# Reshaping a minibinder against a RelE/ParE family toxin

A lone phenylalanine, the only one in the target's sequence, marked a site where hydrophobic side chains lay beside arginines and other polar residues. The target was a RelE/ParE family toxin from a type II toxin-antitoxin system of Gammaproteobacteria, and its partner was a helical minibinder of 63 residues. All structures and outcomes here were predicted by computation, and none was measured.

Target sequence: MYKIELSTAAAKIYLRLPFSVRSQMDSRLQLLAQDPYARNNNIKLLTGEKGCYRLRVGDWRIIYEIVNDSLTIYVIKIGQRKEVYIHEDAPTDYLKK

Starting binder: MSEAIKKLRKAYEKAAKKLPEKEGKELLESFESMLKNLDPNNPKSEAAFMQFADGLMKVALKQ

Backbone model:
Amino acid sequence: MYKIELSTAAAKIYLRLPFSVRSQMDSRLQLLAQDPYARNNNIKLLTGEKGCYRLRVGDWRIIYEIVNDSLTIYVIKIGQRKEVYIHEDAPTDYLKK
Amino acid sequence: MSEAIKKLRKAYEKAAKKLPEKEGKELLESFESMLKNLDPNNPKSEAAFMQFADGLMKVALKQ
């Protein structure tokens, strides 16, 4: 089971989320921690960043990396769709394992 | 509620007192939200909860 760690910036946003958003995000992060490579339509590999992924939670996006050496999912950024626009405009399913 | 979770809850209460009132309330609310998502049928759920909640408290106190 992977650990979940938040960057300082991500933690500040997480603490200010509305209760319902935070609850939904927690549930999704726990599933991610159990198997970060499981098929999930809400996950995309971000182009231009090796090992960097996006998890969609409603209107929110979680940008994270998988650090296999320490079995850690490091959450880099949490933001709404408009604030987290990076290289997710094209499907890249054939680039996943 | 396990003894580890009870101890962490007390640590959160102490941390909230060190923060401005609004931020302390947000911290305590986050603990209760995380506790609601704890899966009592999955023993790994408590370990993940403890690790995540401890890290979050430490980040909140750095401010």
């Amino acid at each position: 089971m992977y650990k979940i760690e938040l960057s300082t910036a991500a933690a500040k946003i997480y603490l200010r989320l509305p209760f319902s958003v935070r609850s939904q995000m927690d549930s999704r992060l726990q599933l991610l921690a159990q198997d970060p490579y499981a098929r999930n339509n809400n996950i995309k590999l971000l182009t231009g960043e090796k090992g960097c992924y996006r998890l969609r939670v409603g209107d929110w996006r979680i940008i994270y990396e998988i650090v296999n050496d320490s079995l850690t999912i490091y959450v880099i950024k949490i933001g709404q769709r408009k604030e987290v626009y990076i290289h997710e405009d094209a499907p890249t399913d054939y680039l996943k394992k | 509620m396990s003894e580890a979770i009870k101890k962490l809850r007390k640590a959160y209460e102490k941390a909230a007192k060190k923060l401005p009132e609004k931020e302390g309330k947000e911290l305590l609310e986050s603990f209760e939200s995380m506790l609601k998502n704890l899966d009592p049928n999955n023993p790994k759920s408590e370990a993940a909860f403890m690790q995540f909640a401890d890290g979050l408290m430490k980040v909140a106190l750095k401010q």

In the starting model, the binder's helix 2 ran past target R16, F19, S23 and D26. Helix 3 covered the target's first strand and the following helix, including I4, L6, A11, Y14 and L15. Each mutant was made from the running best, initially this starting binder, and compared with it.

## 1. E to L at position 26

Introducing E to L at position 26 left the binder's predicted affinity about the same. In helix 2, the glutamate had rested against target R16 and formed a salt bridge with it. Leucine kept the packing without the charge, which suggests that the bridge was dispensable or that nonpolar contact made up for it. The running best stayed as it was.

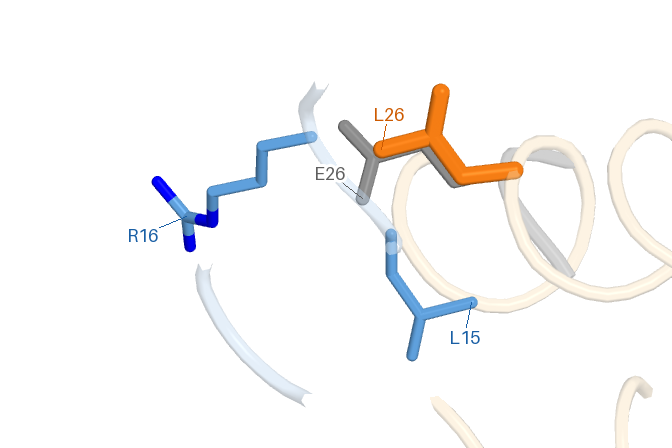
E to L at position 26 beside target L15 and R16, with the old side chain in gray, the new one in orange and target residues in blue. Here and below, any dashes link polar atoms that lie close in one sampled model; some don't hold up in repeat predictions, and the text doesn't count them.

## 2. L to V at position 56

The mutant with L to V at position 56 was predicted to be on par with the running best. This helix 3 leucine had lain against target A11, Y14 and L15. The shorter valine kept Y14 and L15 but lost A11, while binder S30 gained contact with target R22. A smaller branched side chain apparently sufficed, but it was not carried forward.

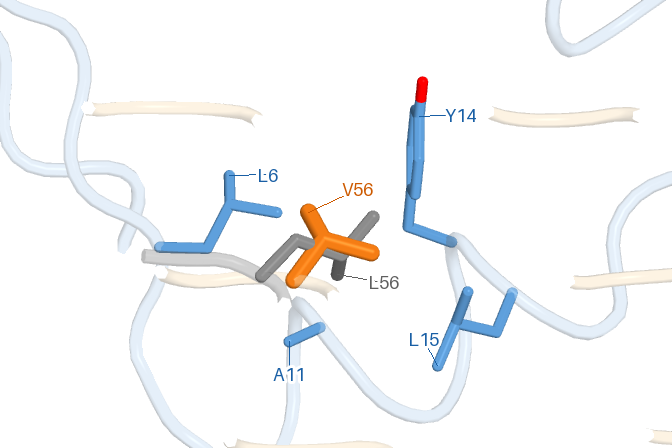
L to V at position 56, with target L6, A11, Y14 and L15.

## 3. M to I at position 34 and F to L at position 52

Against the running best, the mutant combining M to I at position 34 and F to L at position 52 lost on predicted affinity. Binder M34 in helix 2 had only grazed target Y14 and D26, whereas F52 in helix 3 had nestled against I4, L6 and Y14. The mutant could not be placed reliably on the target. Removing a broad aromatic ring from a hydrophobic patch is a plausible cause, although neither change was tested alone.

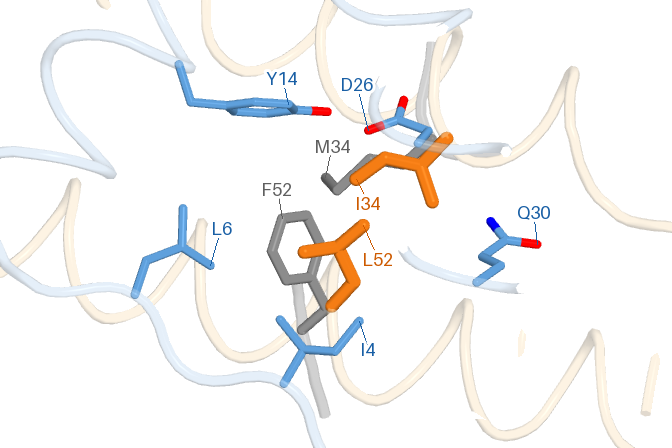
M to I at position 34 and F to L at position 52, with target I4, L6, Y14, D26 and Q30.

## 4. S to E at position 30 and S to R at position 33

After S to E at position 30 and S to R at position 33, modelled binding was greatly reduced. Both serines sat in helix 2, where S30 had brushed target Y14, L15 and R22, and S33 had lain against F19. No dependable binding geometry emerged. Long, charged side chains may have crowded a place where the helix approached the target closely, but the pair's effects could not be separated.

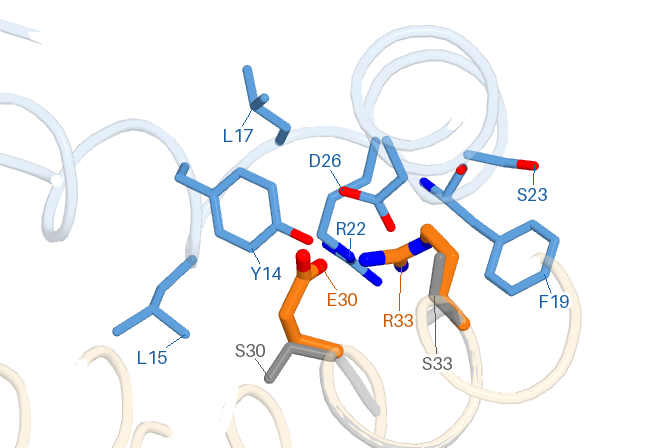
S to E at position 30 and S to R at position 33, overlaid on the earlier design's pose, with target residues including Y14, F19, R22 and D26.

## 5. S to D at position 45

For the binder carrying S to D at position 45, association was predicted to be less favorable than for the running best. The serine, early in helix 3, had made only glancing contact with target Q30, and the mutant's placement was uncertain. Aspartate adds bulk and a charge that is costly to shield from water, though so light a contact did not clearly explain the loss.

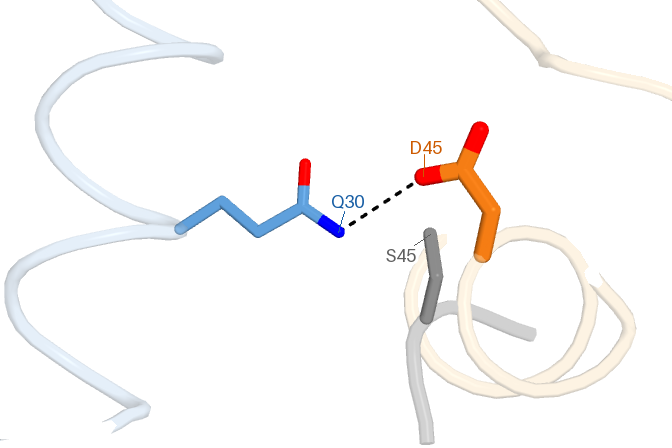
S to D at position 45, with target Q30.

## 6. Q to L at position 51

With Q to L at position 51, the binder ended up binding worse in the prediction. This helix 3 glutamine had leaned on target K3 and hydrogen-bonded to the backbone of I4. The new contacts could not be established, but a leucine side chain cannot make that bond. The change probably removed a polar anchor on the target's strand.

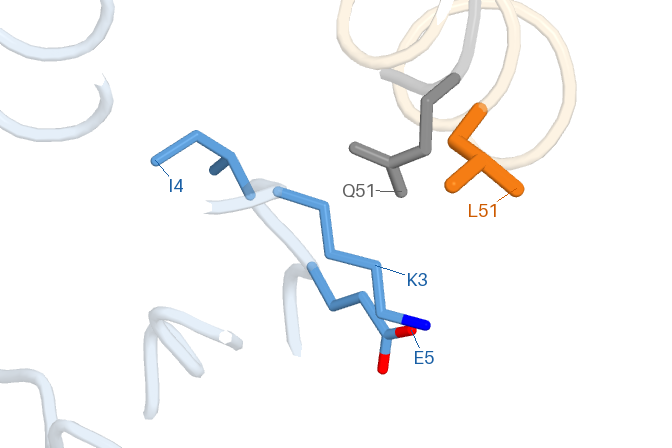
Q to L at position 51, with target K3, I4 and E5.

## 7. S to E at position 33

Introducing S to E at position 33 sharply lowered predicted affinity. The serine had sat against target F19, and the glutamate mutant yielded no trustworthy complex. Arginine here had been part of another large loss in mutant 4. Since the two carry opposite charges, excess size is the simpler inference, though only glutamate was tested alone.

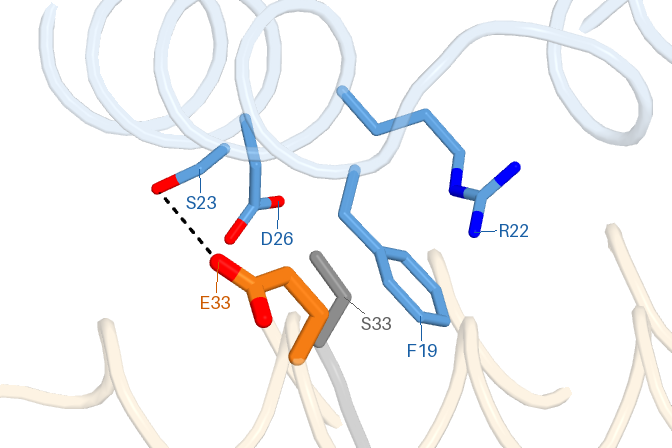
S to E at position 33, with target F19, R22, S23 and D26.

## 8. L to A at position 56

The mutant with L to A at position 56 was expected to bind far more loosely than the running best. Leucine had covered target A11, Y14 and L15, and with alanine the model found no convincing arrangement. Valine had been tolerated, so trimming down to a methyl group probably left too little side chain to fill this hydrophobic patch.

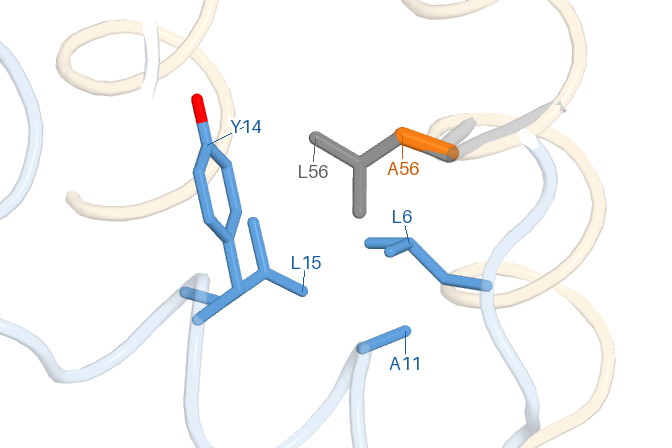
L to A at position 56, overlaid on the earlier design's pose, with target L6, A11, Y14 and L15.

## 9. E to W at position 29

Compared with the running best, the mutant with E to W at position 29 fell behind on computed affinity. This helix 2 glutamate had just reached target R22, and where the tryptophan would sit remained unclear. Losing a negative charge near the arginine could have hurt, as could adding a bulky ring at the interface's edge.

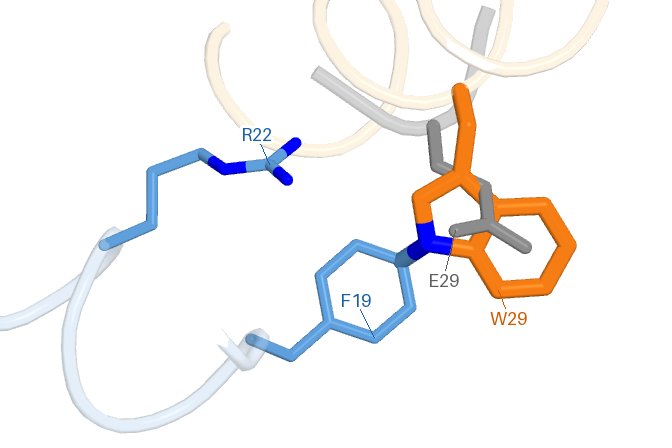
E to W at position 29, with target F19 and R22.

## 10. N to D at position 42

After N to D at position 42, predicted binding was essentially unchanged. This binder loop position made no lasting contact with the target as either residue. A new charge on a side chain of similar shape presumably had little to act on, and the change was not kept.

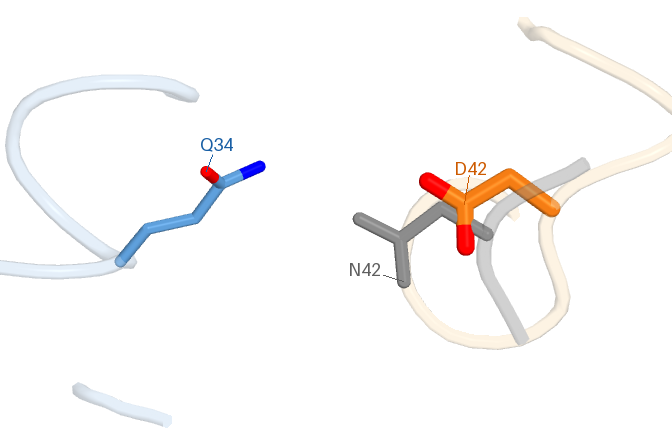
N to D at position 42, with target Q34.

## 11. L to M at position 56

For the binder carrying L to M at position 56, modelled association was disfavored relative to the running best. No reliable structure showed what became of leucine's contacts with target A11, Y14 and L15. Methionine is also hydrophobic, but it is longer, unbranched and more flexible. Together with valine and alanine, it suggested that this patch preferred compact, branched bulk.

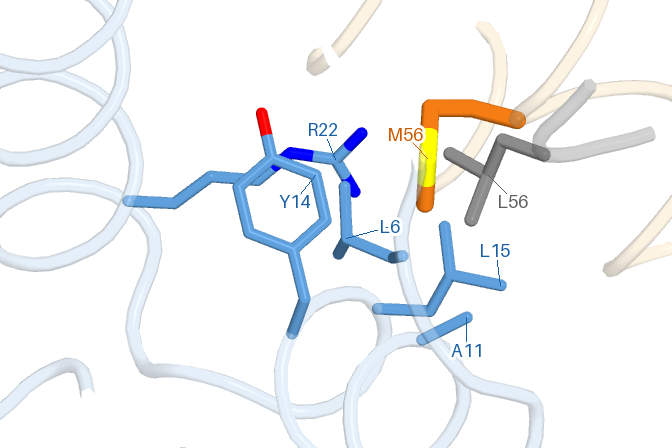
L to M at position 56, with target L6, A11, Y14, L15 and R22.

## 12. K to E at position 44 and L to R at position 56

As for K to E at position 44 with L to R at position 56, the binder was predicted to bind far worse. Binder K44, early in helix 3, had merely skimmed target M1, while L56 had occupied the patch at A11, Y14 and L15. The mutant's position on the target was unresolved. Forcing arginine's charge onto that nonpolar surface seems the likelier problem, but the charge reversal at 44 may have contributed.

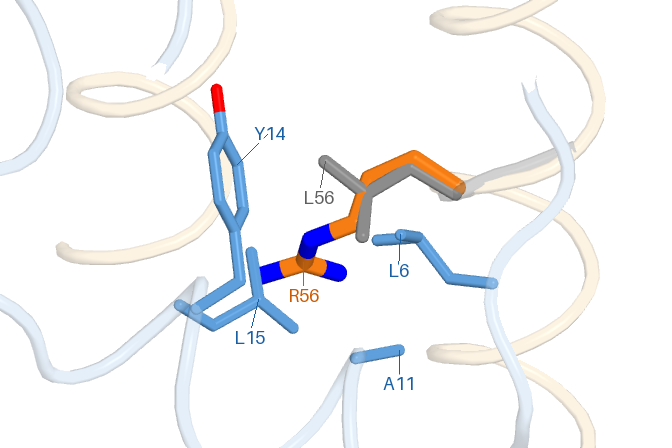
L to R at position 56, overlaid on the earlier design's pose, with target L6, A11, Y14 and L15.

## 13. E to D at position 23 and K to D at position 36

Introducing E to D at position 23 and K to D at position 36, both in helix 2, roughly preserved predicted affinity. Binder position 23 had no consistent target contact before or after. At 36, the lysine had lain along target F19, which the shorter aspartate scarcely reached. That packing seemed to matter little in this design, and neither change was retained.

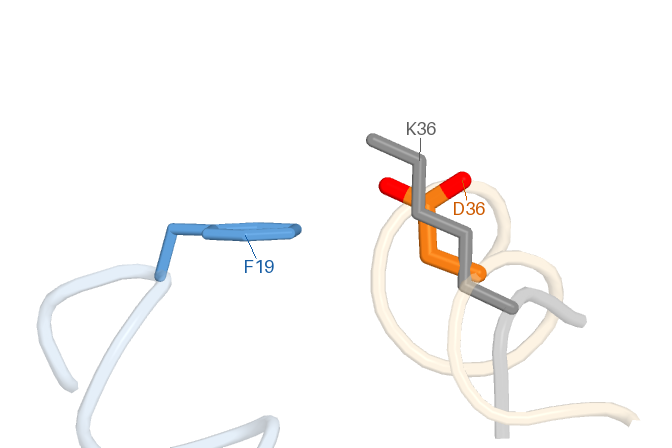
K to D at position 36, with target F19.

## 14. E to L at position 26 and E to D at position 29

The mutant with E to L at position 26 and E to D at position 29 was predicted to bind more tightly, and it became the running best. Binder L26 again kept the packing against target R16 without the salt bridge, and D29, like the glutamate, only brushed target R22. Further away, binder Q51 gained packing against target I4, and binder Q63 against target T8.

Because the leucine alone had made little difference, the aspartate appeared to matter, either by itself or in combination with it. Shortening the acid while keeping its charge may have let the binder settle differently, but the local contacts did not explain the gain.

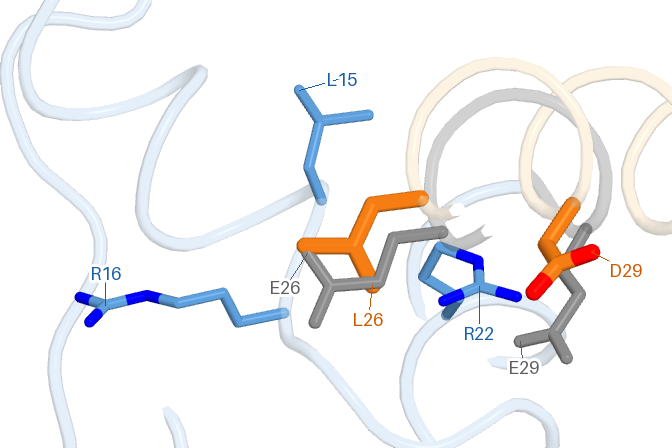
E to L at position 26 and E to D at position 29, with target L15, R16 and R22.

## 15. A to V at position 48

Against the running best, the mutant with A to V at position 48 won on predicted affinity. The helix 3 alanine had touched only target M1, whereas valine also reached target Q30 and A33. Its extra methyl groups plausibly filled spare room between the two proteins.

Nearby, binder K44 came to rest against target Q34, and binder S45 gained hydrogen bonds to target Q30, including through the backbone. Binder Q63 lost its contact with target T8. The valine was carried forward alongside L26 and D29.

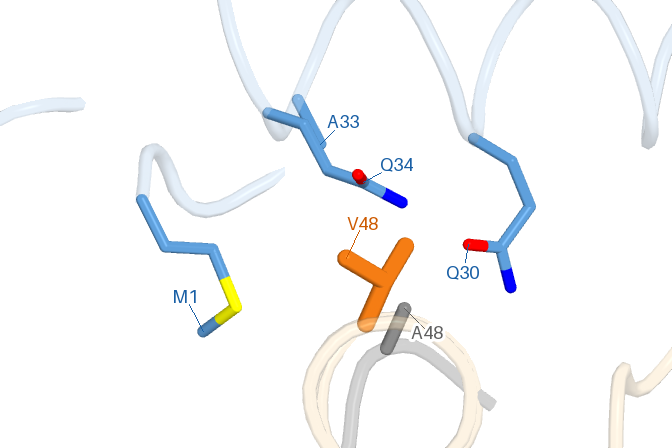
A to V at position 48, with target M1, Q30, A33 and Q34.

## 16. K to V at position 44

After K to V at position 44, computed binding was reduced. Valine still met target Q34, as lysine had, and binder Q63 gained contacts with target T8 and K12, but binder N37 lost its packing against target D26. Valine branches close to the backbone and is less suited to a helix, so it may have shifted the fit without the added packing it offered at 48. The lysine stayed.

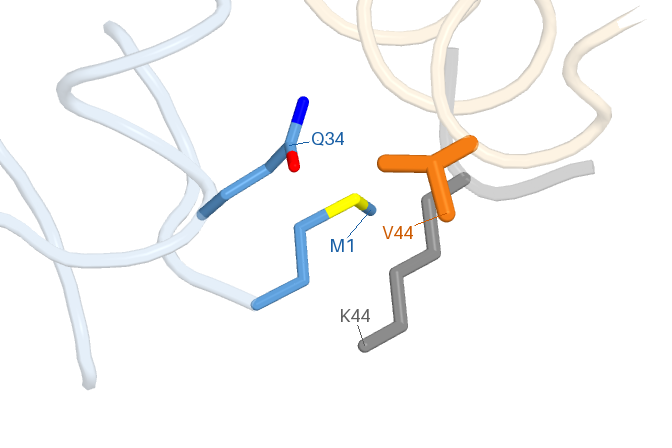
K to V at position 44, with target M1 and Q34.

## 17. L to I at position 26

For the binder carrying L to I at position 26, association was predicted to be weaker than for the running best. By this stage, binder L26 only lightly touched target L15 and R16. Isoleucine pressed more closely against L15, yet binder N37 again lost its packing against target D26. A closer local contact may have come at the expense of the fit further along helix 2, and leucine was retained.

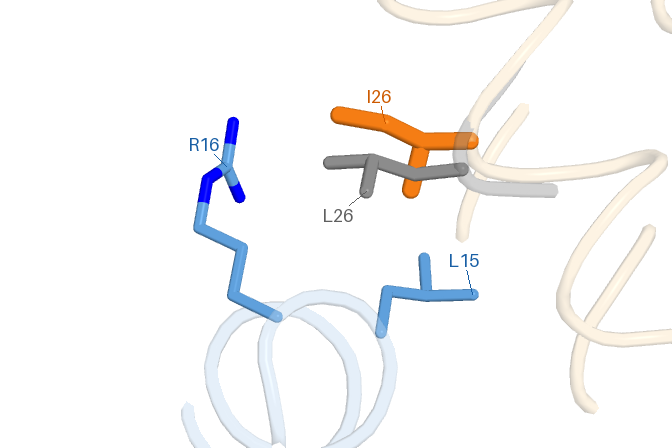
L to I at position 26, with target L15 and R16.

## 18. N to A at position 37

With N to A at position 37, the binder ended up with better predicted binding, and the change was kept. In the running best, this helix 2 asparagine had hydrogen-bonded to target S23 and rested against D26. Alanine kept only the D26 contact, while binder L56 lost target A11 and binder V59 lost target T8.

These contacts did not account for the improvement. Alanine favors helices more than asparagine does and has no polar side chain to strip of water, which may have outweighed the lost hydrogen bond.

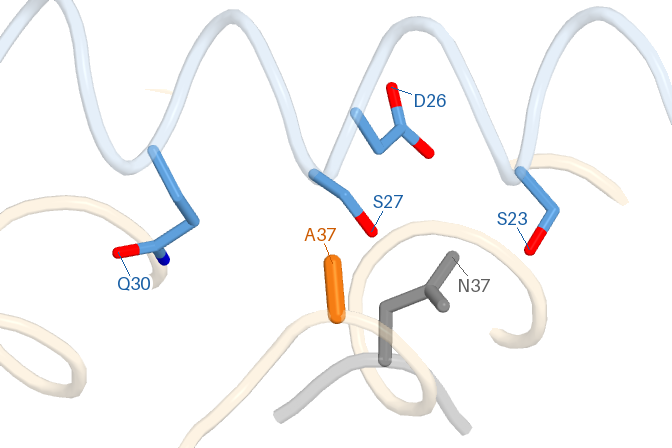
N to A at position 37, with target S23, D26, S27 and Q30.

## The resulting binder

Mutant 18 was the best design overall, predicted to bind far better than the starting binder and with a confidently modelled interface. It carried E to L at position 26, E to D at position 29, N to A at position 37 and A to V at position 48.

Final binder: MSEAIKKLRKAYEKAAKKLPEKEGKLLLDSFESMLKALDPNNPKSEAVFMQFADGLMKVALKQ

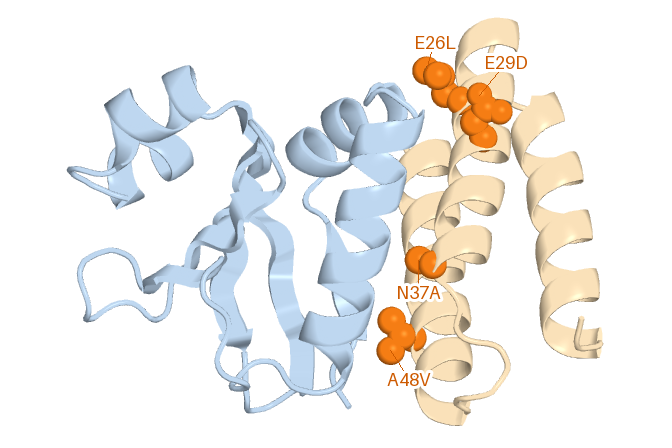
The whole final complex, with the target in pale blue, the binder in pale orange and the side chains that differ from the start as orange spheres.

## What this target wants from a binder

Along helix 3, the predictions favored well-fitted hydrophobic side chains. Valine at 48 spanned target M1, Q30 and A33. Phenylalanine at 52 met target I4, L6, Y14 and L29, although its replacement was tested only in a pair. Position 56 suited leucine or valine against target Y14 and L15. Polar residues completed this face, with binder Q51 hydrogen-bonding to the backbone of target I4, binder S45 bonding to target Q30, and binder K44 lying against target Q34.

Along helix 2, the predictions favored small residues near target F19 and D26: serine at 33 and alanine at 37. In the final model, binder S33 touched F19 and hydrogen-bonded to R22 and D26. Leucine at 26 and aspartate at 29 were favored as a pair, and binder E23 ended up forming the salt bridge with target R16.

The predictions argued against long, charged side chains at 33, alanine or methionine at 56, and probably arginine there too. They also disfavored isoleucine at 26, tryptophan at 29, valine at 44, aspartate at 45 and leucine at 51. Overall, they favored adding bulk only where there seemed to be room, keeping the middle of helix 2 compact, and preserving the polar anchors beside the hydrophobic patch.